The binder, a nanobody, covered a patch of the antibiotic biosynthesis monooxygenase from Pseudoroseomonas where helices, a proline-containing loop and a strand come together. The patch was largely hydrophobic, with charged side chains scattered around it. All structures and binding outcomes described here were computed, and none was measured.

Target sequence: MLHVIAEFTARPGQEEALRQALEEVLAPTRAEDGCHEYTLLGDAARPGHLILRETWRDDAALDAHFGQPHMKRLIARFDALLAAPPAIHRLRELG

Starting nanobody: QVQLVESGGGLVQAGGSLRLSCAASGRTLITAVMAWFRQAPGKEREFVAAVFRDGDTDYADSVKGRFTISRDNAKNTVFLQMNSLKPEDTAVYYCAASVLPTGYRKSDFAQYWGQGTQVTVSS

Co-folded model of the target and the binder:
Amino acid sequence: MLHVIAEFTARPGQEEALRQALEEVLAPTRAEDGCHEYTLLGDAARPGHLILRETWRDDAALDAHFGQPHMKRLIARFDALLAAPPAIHRLRELG
Amino acid sequence: QVQLVESGGGLVQAGGSLRLSCAASGRTLITAVMAWFRQAPGKEREFVAAVFRDGDTDYADSVKGRFTISRDNAKNTVFLQMNSLKPEDTAVYYCAASVLPTGYRKSDFAQYWGQGTQVTVSS
């Protein structure tokens, strides 16, 4: 099982648009082969800091995810929505 | 948008060196990783080297120890220093940029591409 934390920082004024864009990929991502969890979280102290908590079968499933049409459409919007590249952490469970 | 322009290619004898440059313009702050790929005639485009915004690097096994990737964030430029060149290094070299910090070894994850610069290594 591959655990992932993905962090997104919106450009000023794009906080709601980023949230909506990430929400649009939740259902199609959860339907992907090898997706076990895909949960959008908001940082209560920092509006515009959004986090996806994910669980994937393996690295290959995650890599295939980035090639999906819904993800390609999302990634094409990052230039307009994000202040910085997403931070993506590939993690293993320790406890 | 990000635009990438390569330069520095050419003809060089085996054992020689070349330095490739990739000038980036546009919203370069959105790119997580800059990379070099190459494509020899009749072959698929293959990963060469990558550099992250924090300066961390990754190399294909075939070039490790001979090639060095670096970036100058002030000039939005990425370099590939190629030493100890071999005839099998002959290819068109492409600069690529990705907004994602992962998957960069596969060319289908890059969102921005340069036009390519030819490197020819003669025996």
């Amino acid at each position: 099982m591959l655990h992932v934390i993905a962090e997104f920082t919106a450009r000023p004024g794009q906080e709601e648009a980023l949230r909506q864009a990430l929400e649009e990929v939740l259902a199609p991502t959860r339907a992907e082969d090898g997706c076990h969890e895909y949960t959008l979280l908001g940082d209560a102290a920092r509006p515009g800091h959004l986090i996806l908590r994910e669980t994937w079968r393996d690295d290959a499933a995650l890599d295939a995810h980035f090639g999906q049409p819904h993800m390609k459409r999302l990634i094409a919007r990052f230039d307009a929505l994000l202040a910085a590249p997403p931070a993506i952490h590939r993690l293993r469970e320790l406890g | 948008q990000v635009q990438l322009v390569e330069s520095g290619g050419g003809l060089v004898q085996a054992g020689g060196s070349l330095r490739l440059s990739c000038a980036a313009s546009g919203r370069t702050l959105i790119t997580a990783v800059m990379a070099w790929f190459r494509q020899a005639p009749g072959k698929e485009r293959e990963f060469v080297a990558a550099v992250f915004r924090d300066g961390d690097t990754d190399y294909a096994d075939s070039v490790k120890g001979r090639f060095t990737i670096s970036r100058d964030n002030a000039k939005n430029t990425v370099f590939l220093q190629m030493n100890s060149l071999k005839p099998e290094d002959t290819a068109v070299y492409y600069c690529a940029a990705s907004v994602l910090p992962t998957g960069y070894r596969k060319s289908d994850f890059a969102q921005y591409w340069g036009q390519g610069t030819q490197v020819t290594v003669s025996s």

Residues were numbered sequentially along each chain, without an antibody numbering scheme. Initially, the binder's CDR1 lay against target residues F78, D79 and the L82–P85 loop, while CDR3 reached helical D63, F66 and I75 and strand residues I88 and R90. All changes were in the binder, and each step was compared with the parent, the best design up to that point.

Step 1 made F109L in CDR3, where the phenylalanine had rested against target D63 and F66. The variant was predicted to bind better and became the parent. L109 kept the contact with F66 but left D63. Binder T102 also came to touch F66, while binder R53 eased away from target P85. The smaller side chain may have let CDR3 settle more closely around the F66 ring.

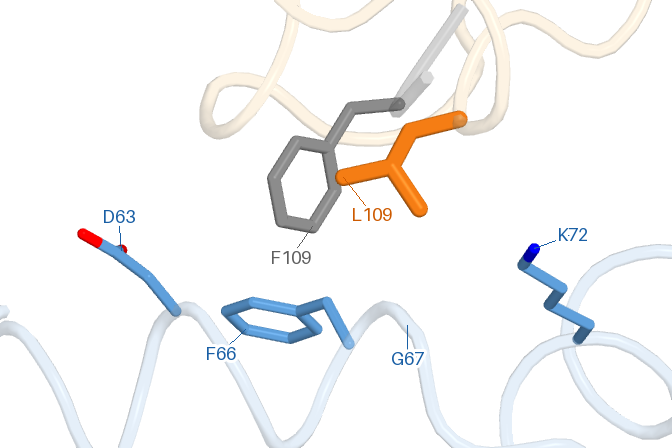
F109L near target D63 and F66, with the old side chain in gray, the new one in orange and target residues in blue. Throughout, dashed lines are the polar contacts of just the one model drawn; only those that persist from model to model count as bonds in the text.

Step 2 combined D108Q and Q111Y in CDR3. D108 had formed a salt bridge with target K72, and Q111 had leaned on target I75. The result was a large predicted loss, and the variant could not be placed confidently on the target. Removing the charge or adding a bulky ring beside the helix could each have been responsible.

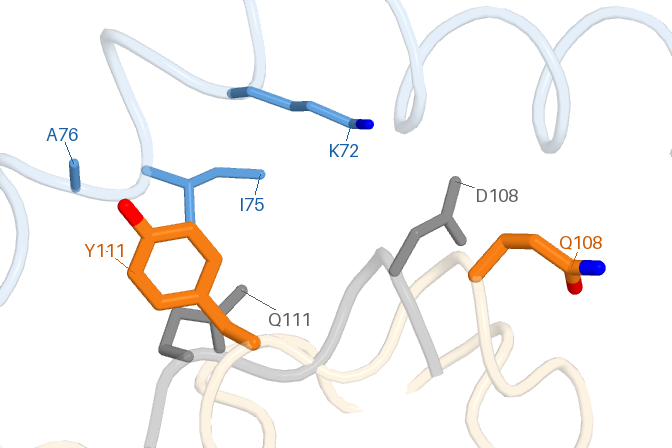
Q111Y and D108Q beside target K72, I75 and A76.

Step 3 introduced R27Y in CDR1. The arginine had made a salt bridge with target D79 and hydrogen bonds to the backbone of D79 and L82, while lying against the like-charged target R11. The calculation strongly disfavored the change and gave no reliable pose. Tyrosine removed the positive charge next to R11, but presumably could not replace the arginine's polar bonds.

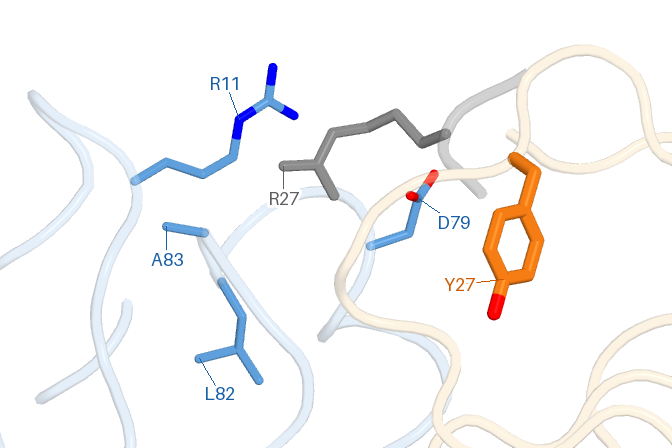
R27Y, placed on the parent's pose, with target R11, D79 and L82.

Step 4 tested L100F, at a CDR3 leucine that lay against target F66 and I75. This variant came out far behind in the prediction, with its position on the target uncertain. Both side chains are hydrophobic, so the likely difficulty was shape: a broad, rigid ring may not have fitted where leucine did.

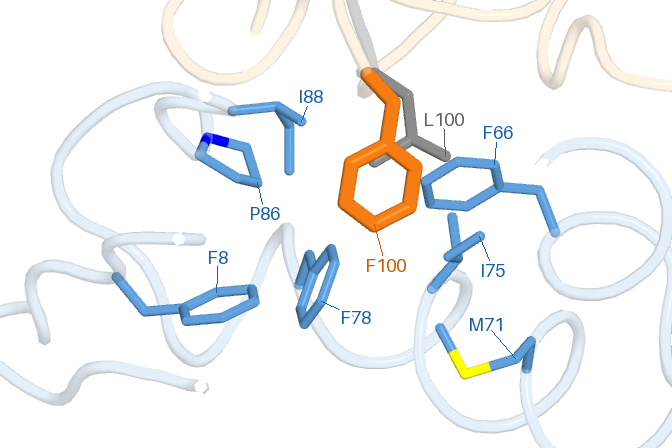
L100F among target F66, I75, F78 and I88.

Step 5 paired R53S in CDR2 with D108W in CDR3. R53 had only grazed target P85, whereas D108 held the salt bridge to target K72. Binding was predicted to be much worse, and no dependable complex emerged. Trading an ion pair for a large indole was a plausible cause, although the serine's part could not be separated.

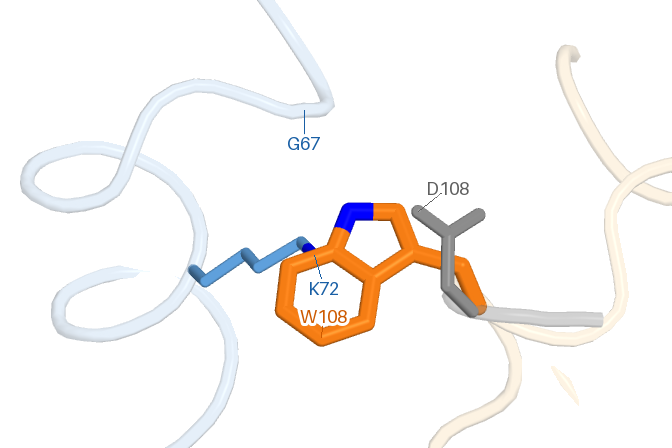
D108W, overlaid on the parent's pose, near target G67 and K72.

Step 6 made R27V, replacing the CDR1 arginine that bonded to target D79 and the L82 backbone. A large predicted loss followed, again without a trustworthy pose. Valine is short and has no side-chain hydrogen-bond donor. Together with the tyrosine result, this suggested that arginine's reach and polar bonds outweighed any repulsion from target R11.

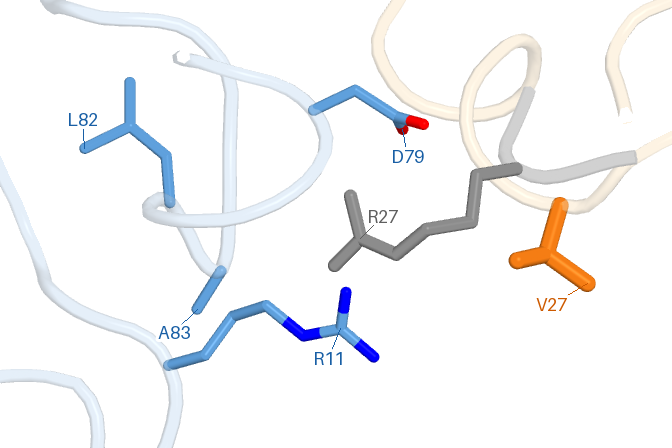
R27V, set on the parent's pose, with target R11, D79 and L82.

Step 7 joined R27N to I30F in CDR1. R27 had carried the polar bonds to target D79 and L82, and I30 had nestled against target F78, L82 and A84. The pair was disfavored by the calculation. N27 merely touched D79, and F30 kept L82 and A84 but exchanged F78 for D79 and P85. Binder A32, V99 and P101 lost their contacts with target P85, F78 and I88, respectively. The missing arginine bonds, displacement by the larger ring, or both could have explained the loss.

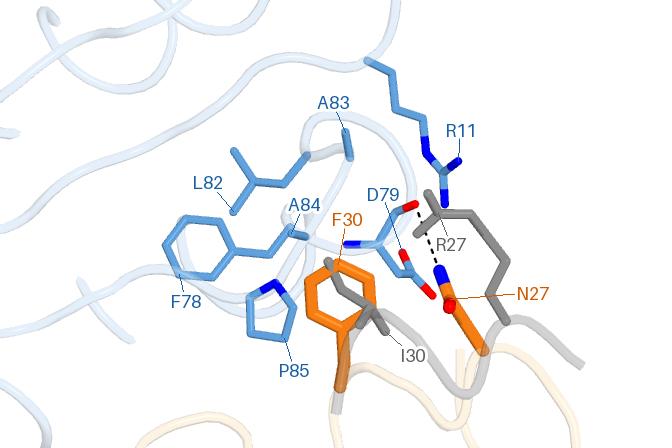
I30F and R27N beside target F78, D79, L82, A84 and P85.

Step 8 changed two CDR3 residues, P101L and L109Y, which had touched target I88 and F66, respectively. The variant was predicted to bind far worse, and its placement was unresolved. Losing the proline may have loosened the loop, and tyrosine returned a ring to a position where leucine had been favored over phenylalanine.

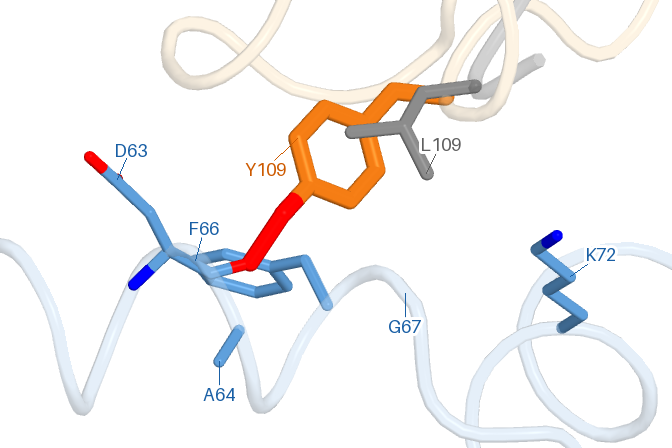
L109Y near target D63, F66 and K72.

Step 9 made T31V and A32P in CDR1 and R53L in CDR2. A32 had sat against target P85, which T31 and R53 only brushed. The three together came out well behind in the prediction, with no convincing pose. Proline could have distorted the CDR1 backbone, but no single change was isolated.

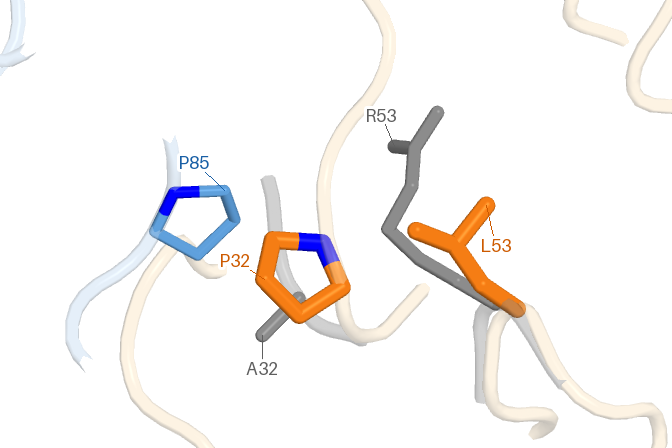
A32P and R53L, laid onto the parent's pose, near target P85.

Step 10 combined T102E and D108E in CDR3. T102 had touched target F66 and hydrogen-bonded to target R90, and D108 had paired with target K72. This produced a predicted gain, and both changes were carried forward. E102 formed a salt bridge with R90 and lay against F66 and I88, despite approaching the like-charged target D63. E108 scarcely reached K72. Binder Y112 gained a hydrogen bond to target D79, while R27 lost its packing against that residue but kept the salt bridge. The new ion pair with R90 was the likeliest source of the gain, though it was not tested alone.

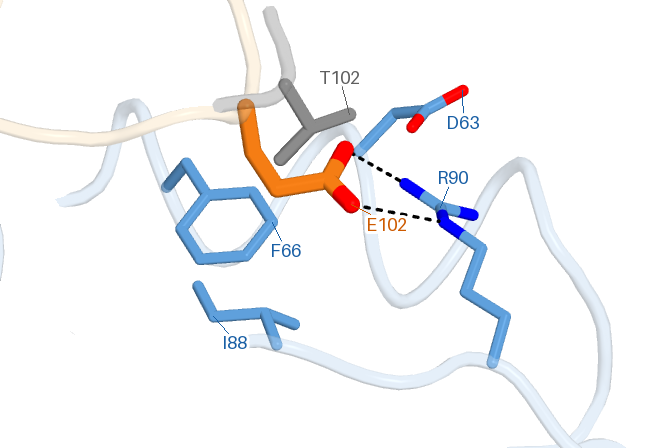
T102E with target D63, F66, I88 and R90.

Step 11 made L29A in CDR1 and the reversion E108D in CDR3. L29 had been only marginally in contact with target P85, as had E108 with target K72. The calculation strongly disfavored the variant and could not settle on a pose. Such light contacts did not explain the result, particularly as earlier parents had carried D108.

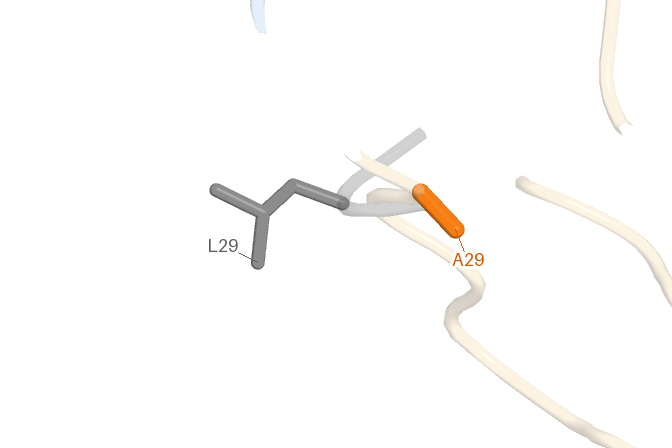
L29A on the parent's pose, with no target residue close enough to be drawn.

Step 12 introduced I30M, E102W and L109F. In this parent, I30 touched target D79, L82 and A84, E102 paired with target R90, and L109 touched target F66 and K72. The predicted loss was large, and no binding mode was well supported. The changes removed the acid facing R90 and put two aromatic rings near F66, so lost charge pairing and crowding were both plausible.

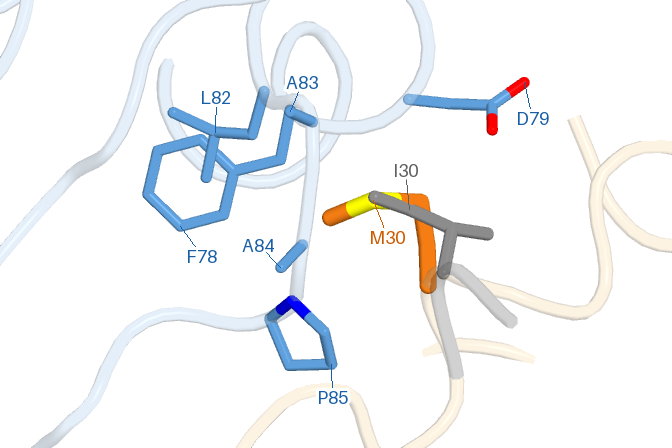
I30M beside target F78, D79, L82 and A84.

Step 13 made P101E, E102T and Q111E in CDR3, where the old residues had met target I88, R90 and I75, respectively. The variant was predicted to bind much worse and had no reliable placement. It gave up the acid at 102 and introduced acids at positions that had faced isoleucines, where shedding water from a charge would probably be costly.

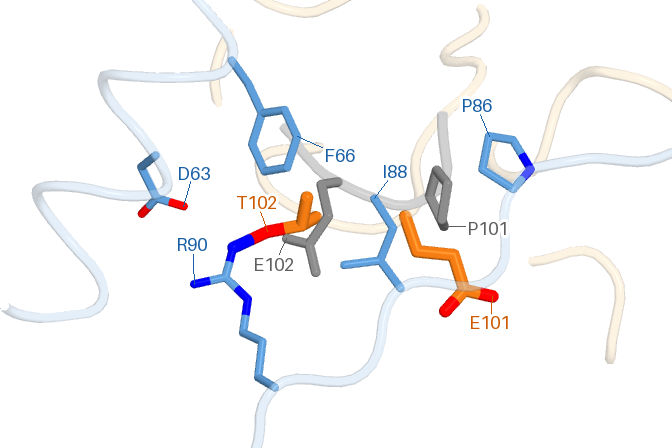
E102T and P101E near target F66, P86, I88 and R90.

Step 14 paired I30V with L100I. I30 had lain against target D79, L82 and A84, and L100 against target F66, I75 and I88. The pair came out far behind in the prediction. V30 kept the same partners and I100 even added F78 and P86, although binder P101 lost target I88. The contacts offered little explanation for so large a loss, but isoleucine's branch next to the backbone may have strained CDR3.

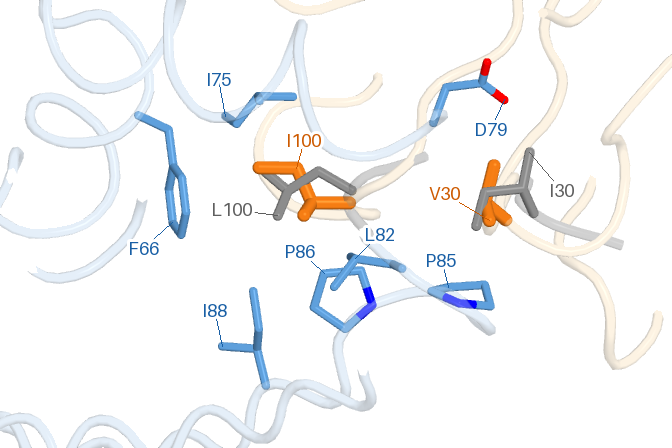
L100I and I30V with target F66, I75, D79, L82 and I88.

Step 15 combined I30V with T31V in CDR1, where I30 touched target D79, L82 and A84 and T31 skimmed target P85. The outcome was a predicted loss. V30 retained only D79, and V31 remained at the fringe of P85. Valine may have been too short to hold the target loop consistently. The milder loss than in step 14 also hinted that L100I had contributed there.

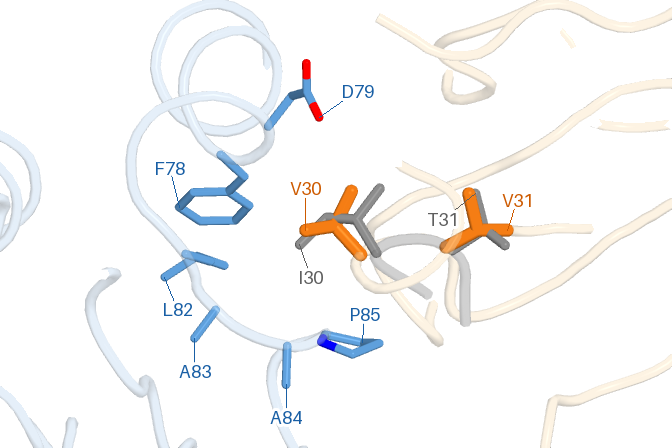
I30V and T31V near target D79, L82, A84 and P85.

Step 16 made L29S in CDR1 and V99I and E102D in CDR3. L29 had grazed target P85, V99 had touched target F78, and E102 had paired with target R90 while contacting F66 and I88. The variant was favored by the calculation and became the parent. S29 stayed peripheral, and I99 reached D79 as well as F78. D102 left I88 but kept F66 and the R90 salt bridge, still close to target D63. Binder K106 gained a hydrogen bond to the D63 backbone. Fuller packing at 99 and a shorter acid at 102 may have improved the fit, but their shares were unknown.

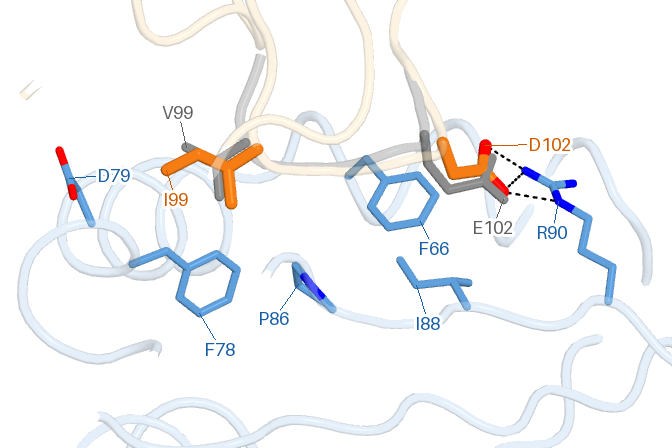
E102D and V99I with target F66, F78, D79 and R90.

That variant was the best design overall. It differed from the start by L29S, V99I, T102D, D108E and F109L, had a confidently modelled interface, and was predicted to bind far better.

Final nanobody: QVQLVESGGGLVQAGGSLRLSCAASGRTSITAVMAWFRQAPGKEREFVAAVFRDGDTDYADSVKGRFTISRDNAKNTVFLQMNSLKPEDTAVYYCAASILPDGYRKSELAQYWGQGTQVTVSS

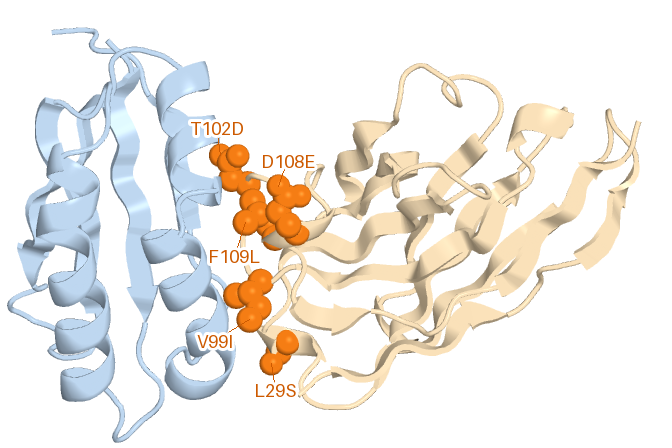
The whole final complex, with the target in pale blue, the binder in pale orange and side chains that differ from the start as orange spheres.

Taken together, the predictions favored closely fitted aliphatic side chains flanked by complementary charges. Binder L100 and L109 suited the surface around target F66, and the best design placed I99 on F78, I30 on L82 and A84, and P101 on P86 and I88. At the edges, the calculation favored arginine at binder position 27 for target D79 and the nearby backbone, and designs with an acid at 102 for target R90, even though each sat near a like charge. It disfavored replacing R27 and putting aromatic rings at 100 or 109. Variants that altered I30, P101 or Q111, or removed the acid at 108, also fell behind in the prediction, but always alongside other changes, so the case for preserving those residues was less certain.